Designing a minibinder against an antibiotic biosynthesis monooxygenase

How can a small helical protein grip a surface where methionines, prolines and glycines lie beside long, positively charged side chains? Such a site offers nonpolar patches to cover, backbone to hydrogen-bond with and charges to accommodate. Here it belongs to an antibiotic biosynthesis monooxygenase from Pseudomonadota, and the binder has 76 residues. Every structure and outcome below is a computed prediction, not a measurement.

Target sequence: MTIGVVAKLKIKAGHEKEFETVFGELQAAVRANEPGTKQYDLFRSKTDPQTYVVMEQYADAAALDAHRKMPHMAATGPKLMPLLDGAPVIEASDKIS

Starting binder: NNLLEEMREEGRKLYEEALKKAEKEYKKVKARGNEKAIKVYEDFLEKVRKAYKEGDFEEMFLVFLEFRDKIKKLLQ

Here is the predicted structure of the unmutated complex.
């Protein structure tokens, strides 16, 4: 069953462009190396320019598990951590339709 | 491939270095008897060690961020 994930991130003021660059590199690696990841897209809040939303879809639970363990996840985490203003808020959901 | 292995190893080493620093600080915190800080460190160490054993790099990232936030709150 397809799994949808919504991750809401707050970025430190003044680091938005660097975050978008680092995320773009991650996104490219996800799309190139994760056939089970159906969506991995970045959105910016229309009301708070420091807030972003990542919208993700995985073919099944195994695809989500594989994503979490990918080498590009290991390499990117340390680059993202100094850019984030607090922990992300994450919700995972089953696709119903 | 060699590039993917290099990426994983570099990320893993950075997390290991951060973990070792936290373990050293935990020893100081435990010796001083700061109960709130001890609980924050012990919860963090349990979660991050599990994530590391499982190779779950997203979880390691999230656990380190949670830890950073909790430590900041203790210093306020």
């Amino acid at each position: 069953m397809t799994i949808g994930v919504v991750a809401k991130l707050k970025i430190k003021a003044g680091h938005e462009k660097e975050f978008e660059t680092v995320f773009g590199e991650l996104q490219a690696a996800v799309r190139a190396n994760e056939p089970g990841t159906k969506q991995y897209d970045l959105f910016r809040s229309k009301t708070d320019p420091q807030t972003y939303v990542v919208m993700e879809q995985y073919a099944d639970a195994a695809a989500l598990d594989a994503h979490r363990k990918m080498p590009h996840m290991a390499a990117t985490g340390p680059k993202l951590m100094p850019l984030l203003d607090g922990a992300p808020v994450i919700e995972a959901s089953d696709k119903i339709s | 491939n060699n590039l993917l292995e290099e990426m994983r190893e570099e990320g893993r080493k950075l997390y290991e270095e951060a973990l070792k620093k936290a373990e050293k600080e935990y020893k100081k915190v435990k010796a001083r008897g700061n109960e709130k800080a001890i609980k924050v460190y012990e919860d963090f160490l349990e979660k991050v060690r599990k994530a590391y054993k499982e190779g779950d790099f997203e979880e390691m990232f999230l656990v380190f961020l949670e830890f950073r936030d909790k430590i900041k709150k203790l210093l306020q």

The starting design, the first running best, meets the target with helices 1 and 3 and the loop before helix 3. Target residues are marked as such, and all others are the binder's. Each step combines several changes, so explanations are inferences.

1. What follows from phenylalanine in place of Leu4, glycine in place of Leu65 and isoleucine in place of Asp69? The design ranks worse than the running best. Phe4 adds contact with target Asn33, but Gly65 only grazes target Met81, Ala87 and Pro88, which leucine covered. Ile69 cannot repeat aspartate's hydrogen bond to the target Ala87 backbone.

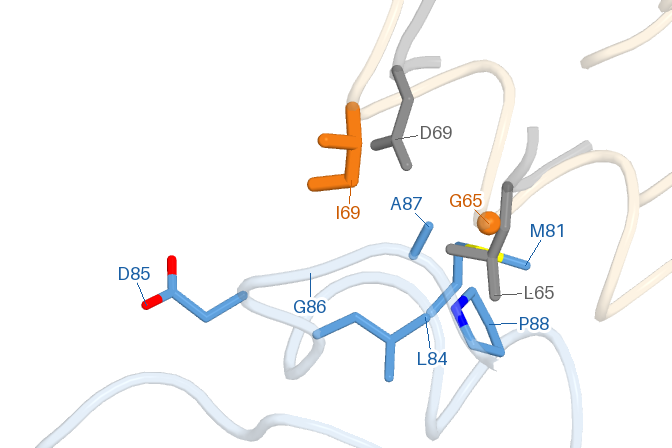
Glycine at 65 and isoleucine at 69 near target Met81, Ala87 and Pro88, with old side chains gray, new ones orange and target residues blue. Here and below, any dashes link polar atoms that lie close in one sampled model; the description keeps to bonds found in a majority of the models.

2. How does the binder fare with asparagine in place of Gly55, tyrosine in place of Phe57 and tyrosine in place of Glu59? It scores below the running best. Position 55 stays marginal, and Tyr57 keeps phenylalanine's contacts with target Arg68, Lys69, Met73 and Ala74. The clearest casualty is the salt bridge from Glu59 to target Arg68.

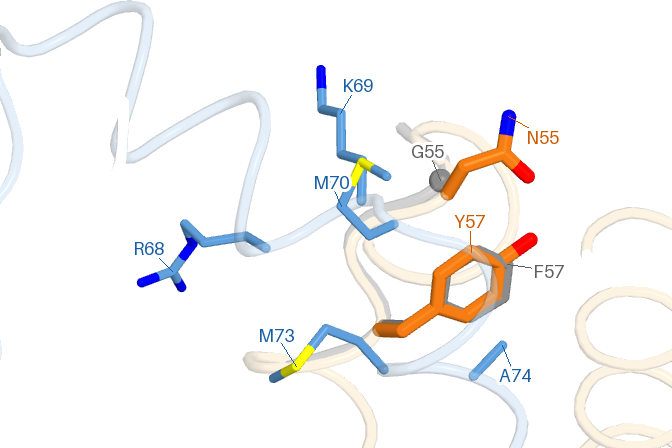
Tyrosine at 57 and asparagine at 55 beside target Arg68, Lys69 and Met73.

3. What about phenylalanine in place of Tyr15, asparagine in place of Glu54, glutamate in place of Asp56 and leucine in place of Phe57? The predicted loss is large, and no reliable binding arrangement emerges. Asp56 and Phe57 had engaged target Arg68 and its neighbors, so altered reach and shape there may matter.

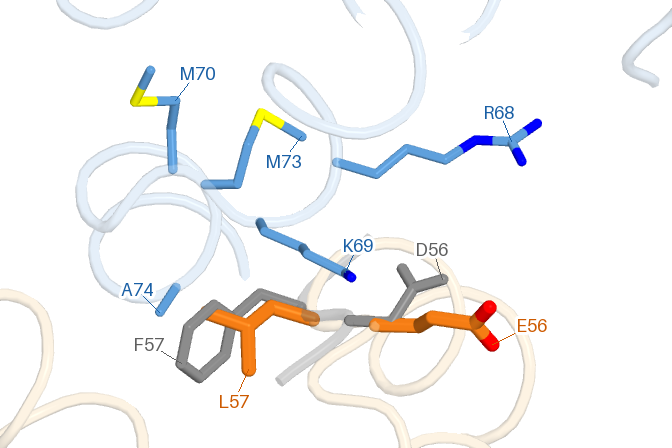
Leucine at 57 and glutamate at 56 with target Arg68, Lys69 and Met73.

4. What comes of aspartate in place of Glu58, proline in place of Leu62, valine in place of Phe64 and histidine in place of Arg68? The variant ranks far lower and cannot be placed confidently. All four original residues touched the target. Proline, lacking a backbone NH, may also distort helix 3 where leucine met target Pro88 and Ile90.

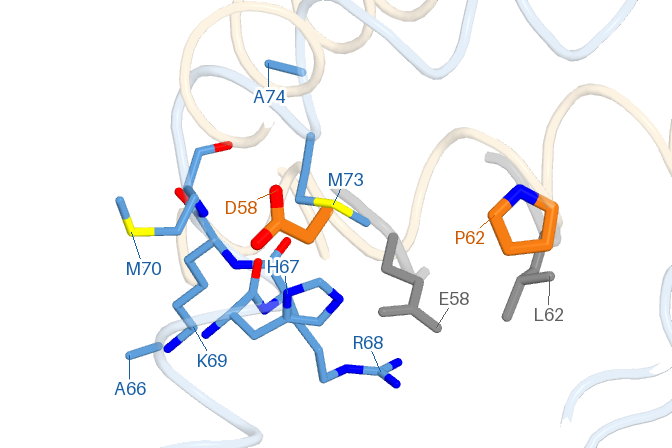
Aspartate at 58 and proline at 62, laid onto the earlier design's pose, with target His67, Arg68 and Met73.

5. Where do tyrosine in place of Lys20, phenylalanine in place of Leu65 and lysine in place of Arg68 leave the design? Far below the running best. Position 20 stays off the interface, and Phe65 extends to target Leu84 and Gly86. However, Lys68 loses arginine's hydrogen bonds to the backbone of target Met81 and Leu84, and Asp69 loses its bond to target Ala87.

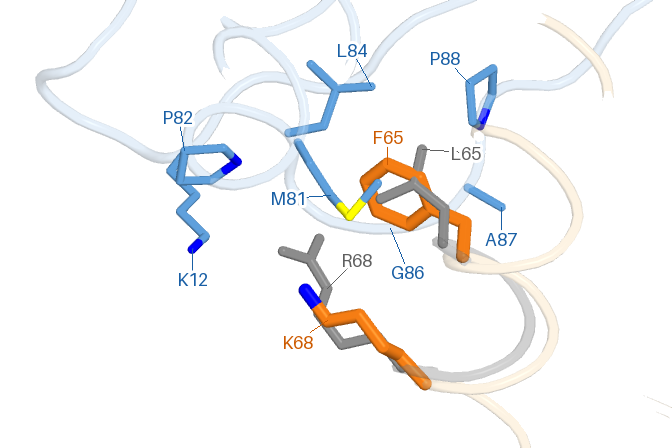
Phenylalanine at 65 and lysine at 68 with target Met81, Leu84 and Pro88.

6. What is the effect of glutamine in place of Met7, methionine in place of Leu62, tyrosine in place of Phe64 and isoleucine in place of Asp69? Together they are predicted to destabilize the complex greatly. The first three keep their partners, but Ile69 again forfeits a hydrogen bond. Arg68 also loses its bond to target Met81, and Tyr15 leaves target Pro78.

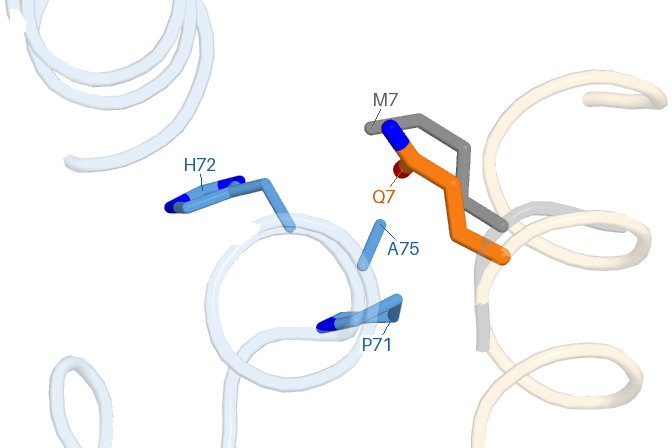
Glutamine at 7 with target Pro71, His72 and Ala75.

7. How do glutamine in place of Arg8, glutamine in place of Asp56, leucine in place of Phe61 and valine in place of Leu65 compare? They score far below the running best. Gln8 and Leu61 retain their partners, while the shorter Val65 misses target Pro88. Gln56 turns to target Asp65 and Lys69, and the salt bridges from positions 56 and 59 to target Arg68 both vanish.

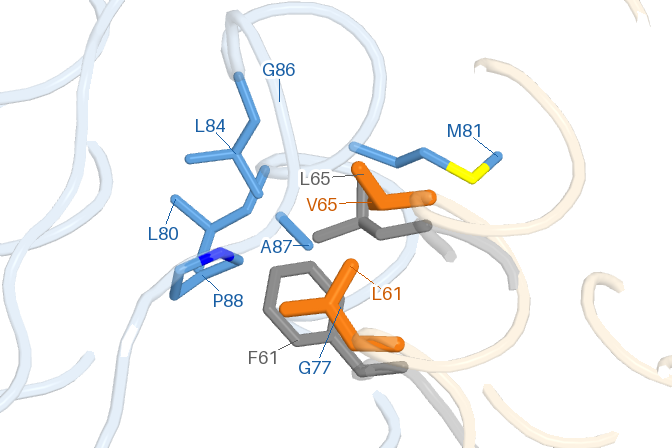
Leucine at 61 and valine at 65 with target Leu80, Met81 and Pro88.

8. What happens with valine in place of Met7, tryptophan in place of Glu54, leucine in place of Phe57 and valine in place of Phe64? The design ranks far worse, with no dependable pose. Smaller side chains may underfill the spaces beside target Pro71, Met73 and Met81, though there are no contacts to check this against.

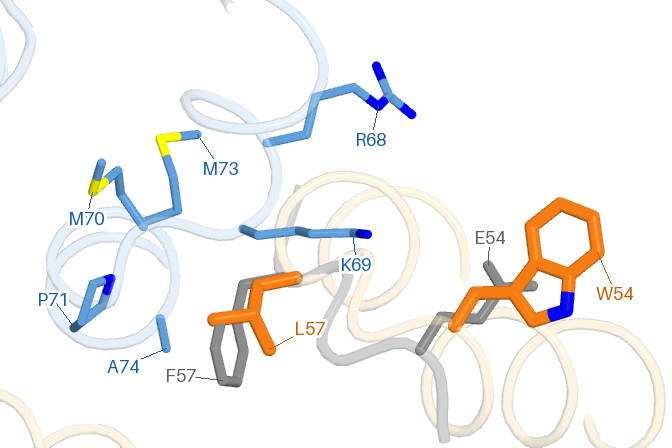
Leucine at 57 and tryptophan at 54 with target Lys69, Pro71 and Met73.

9. What results from tyrosine in place of Asp56, glutamine in place of Glu58 and isoleucine in place of Leu65? A large predicted loss. Tyr56 hydrogen-bonds to target Asp65, but every salt bridge to target Arg68 goes, including that of the unchanged Glu59. Ile65, branched near the backbone like valine, also misses target Pro88.

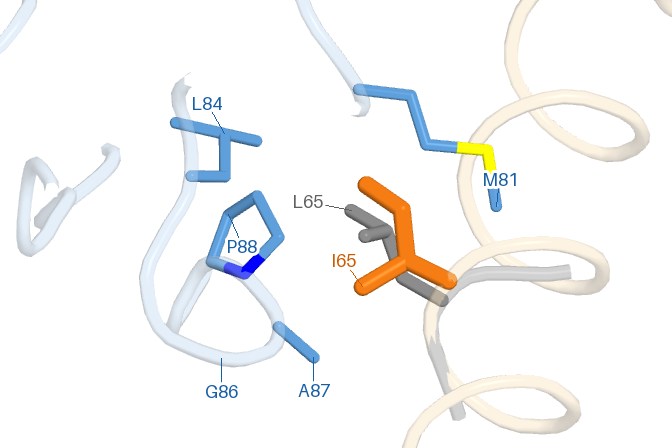
Isoleucine at 65 with target Met81, Ala87 and Pro88.

10. How do serine in place of Tyr15, aspartate in place of Glu54 and tyrosine in place of Phe61 rank? Much lower than the running best. Position 54 gains a hydrogen bond with target Lys69, but Ser15 falls short of target Pro78. Tyr61 shifts from target Leu80 and Leu84 toward target Ala74 and Pro78, perhaps because its hydroxyl suits the original nonpolar niche poorly.

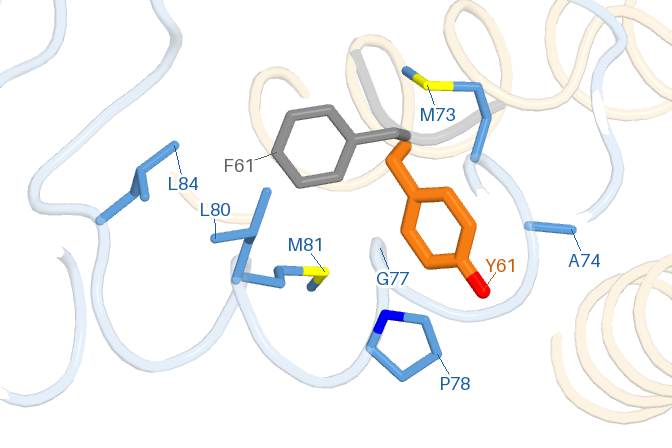
Tyrosine at 61 with target Gly77, Pro78, Leu80 and Met81.

11. What do glycine in place of Met7, serine in place of Asp56 and glycine in place of Leu62 do? They are predicted to destabilize the complex severely. Packing on target Pro71, His72, Ala75, Pro88 and Ile90 from positions 7 and 62 fades, and Ser56 forms no salt bridge. Helix 1 seems to slip, as Leu4 and Arg8 leave target Pro71.

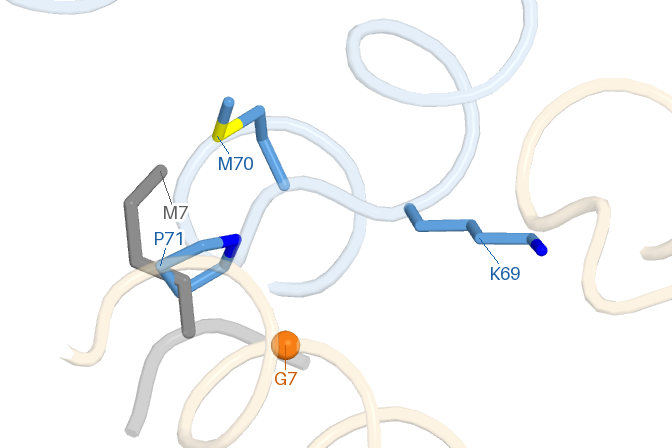
Glycine at 7 with target Lys69, Met70 and Pro71, the old binder laid onto the new pose.

12. What is the outcome of glutamine in place of Glu58, tryptophan in place of Phe64 and lysine in place of Arg68? The variant scores far lower. Gln58 keeps its backbone hydrogen bond to target Arg68 but not the salt bridge, and Trp64 finds nothing beyond target Met81. As in step 5, the backbone-directed bonds from 68 and 69 disappear. Lysine probably cannot imitate arginine's broad array of donors.

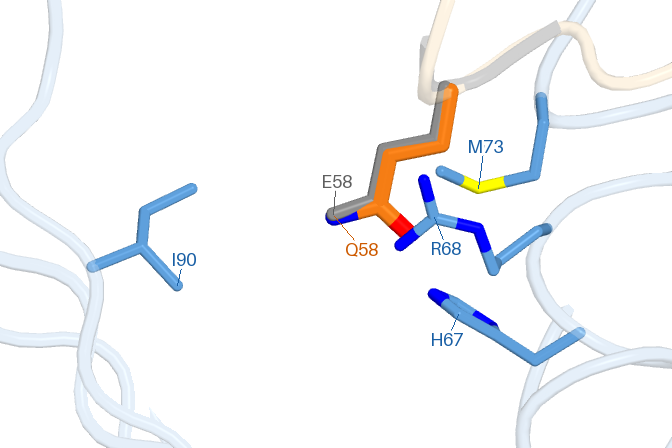
Glutamine at 58 with target His67, Arg68 and Met73.

13. What of leucine in place of Tyr15, methionine in place of Phe57 and methionine in place of Phe61? This design ranks far worse. Met57 keeps the old partners, but Leu15 loses target Pro78, and Met61 loses target Leu80 and Leu84. Rings may cover this surface better than aliphatic chains.

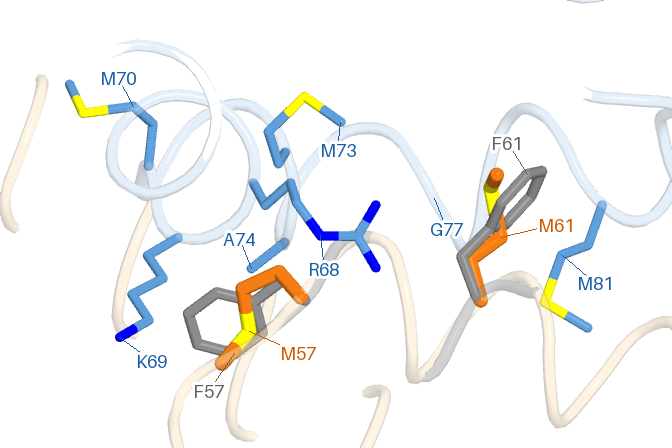
Methionines at 57 and 61 with target Met73, Gly77 and Met81.

14. How does the complex respond to methionine in place of Tyr15, isoleucine in place of Gly55, serine in place of Asp56 and isoleucine in place of Glu58? With a large predicted loss. Ile55 stays peripheral, and both Met15 and Leu14 miss target Pro78. Ser56 hydrogen-bonds to the target Arg68 backbone and Ile58 adds target His67, apparently a poor trade for their salt bridges.

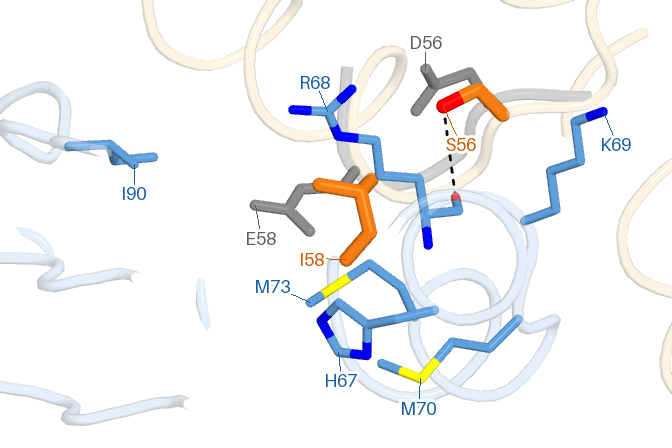
Isoleucine at 58 and serine at 56 with target His67, Arg68 and Met73.

15. What follows from phenylalanine in place of Tyr15, glutamate in place of Asp56 and isoleucine in place of Phe64? The design scores well below the running best. Ile64 still meets target Met81, but Phe15 has no lasting contact. The longer Glu56 leaves target Arg68 and approaches the like-charged target Asp65, suggesting that length matters as well as charge.

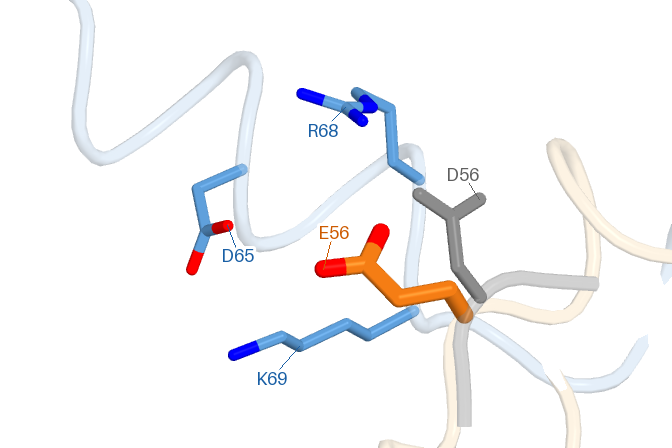
Glutamate at 56 with target Asp65, Arg68 and Lys69.

16. What about glutamate in place of Leu3, tyrosine in place of Phe57 and methionine in place of Leu65? The design ranks higher and becomes the running best, carrying all three forward. Glu3 makes no steady contact, and Tyr57 keeps the same partners. Met65 adds target Leu84 and Gly86, Tyr15 gains target Ala74 and Met81, and Phe61 trades target Leu84 for target Pro88. Phe65 reached equally far in step 5, but here the hydrogen bonds from Arg68 and Asp69 survive. Flexible methionine may fit without disturbing them, though its contribution is not isolated.

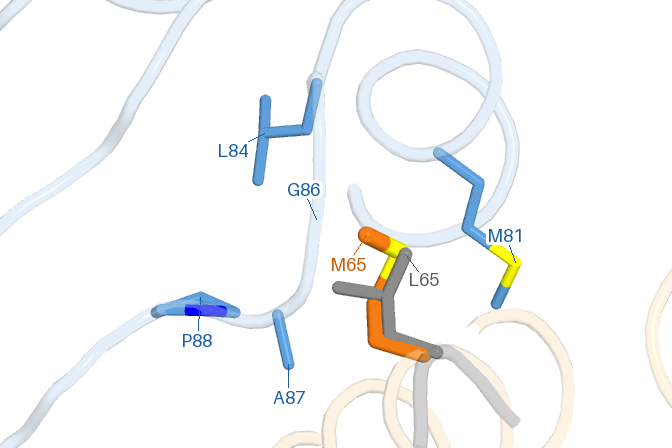
Methionine at 65 with target Met81, Leu84, Gly86, Ala87 and Pro88.

17. How does that design fare with glutamate in place of Met7, lysine in place of Arg8, glutamine in place of Glu58 and lysine in place of Arg68? It ranks worse, so the running best stands. Lys8 stays on target Pro71, and Gln58 gains a hydrogen bond to target His67. But Glu7 abandons methionine's packing, merely brushing target Ala75, and Lys68 again lacks arginine's hydrogen bonds.

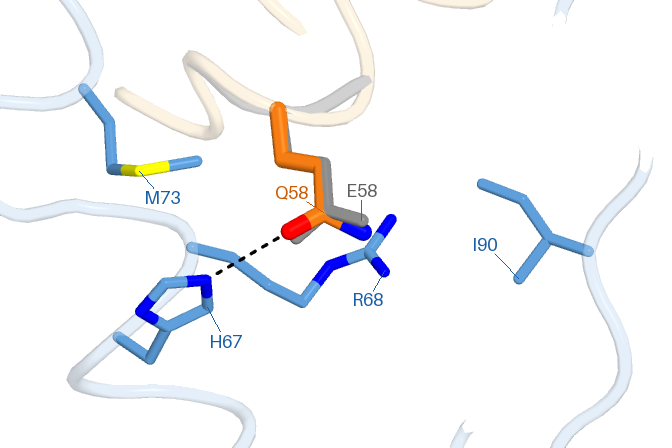
Glutamine at 58 beside target His67, Arg68 and Met73.

18. What comes of glutamate in place of Arg12, glutamine in place of Lys39, phenylalanine in place of Leu45 and lysine in place of Gly55? A predicted gain over the running best, and all four are kept. Positions 12, 39 and 45 make no steady target contact, and Lys55, like glycine, only skims target Arg68 and Lys69. The contacts do not explain this result.

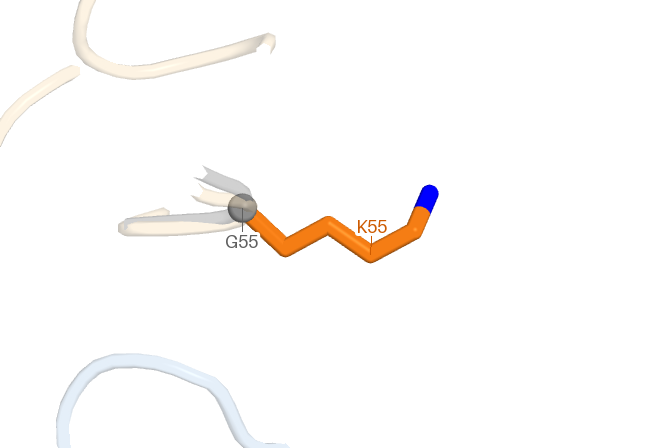
Lysine at 55, with no target residue close enough to be drawn.

The best design overall combines the changes of steps 16 and 18. It ranks better than the start, and its interface is predicted with confidence.

Final binder: NNELEEMREEGEKLYEEALKKAEKEYKKVKARGNEKAIQVYEDFFEKVRKAYKEKDYEEMFLVFMEFRDKIKKLLQ

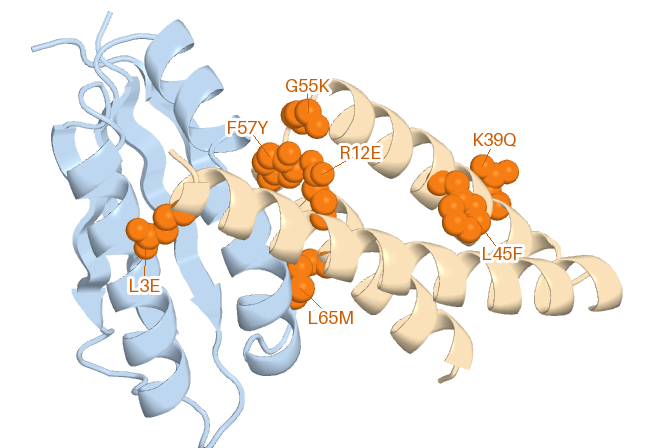
The whole final complex, with the target pale blue, the binder pale orange and side chains that differ from the start as orange spheres.

What does this target want? The predictions favor a nonpolar center: an aromatic ring at 57 against target Met73 and Ala74, phenylalanines at 61 and 64 against target Met81, Leu62 against target Pro88 and Ile90, and a long, flexible methionine at 65. On helix 1, they favor Met7 over target Pro71, His72 and Ala75, and Tyr15 over target Pro78.

At one edge, they favor Asp56, Glu58 and Glu59 around target Arg68. At the other, they favor the binder's Arg68 and Asp69 bonding to the backbone of target Met81, Leu84 and Ala87, even with target Lys12 near that arginine.

Since no change was tested alone, the cautions are tentative. The predictions argue against neutralizing the acidic cluster, lengthening Asp56, putting lysine at 68, losing the rings at 15, 57 or 61, using β-branched residues at 65, or placing glycine or proline in the contacting helices.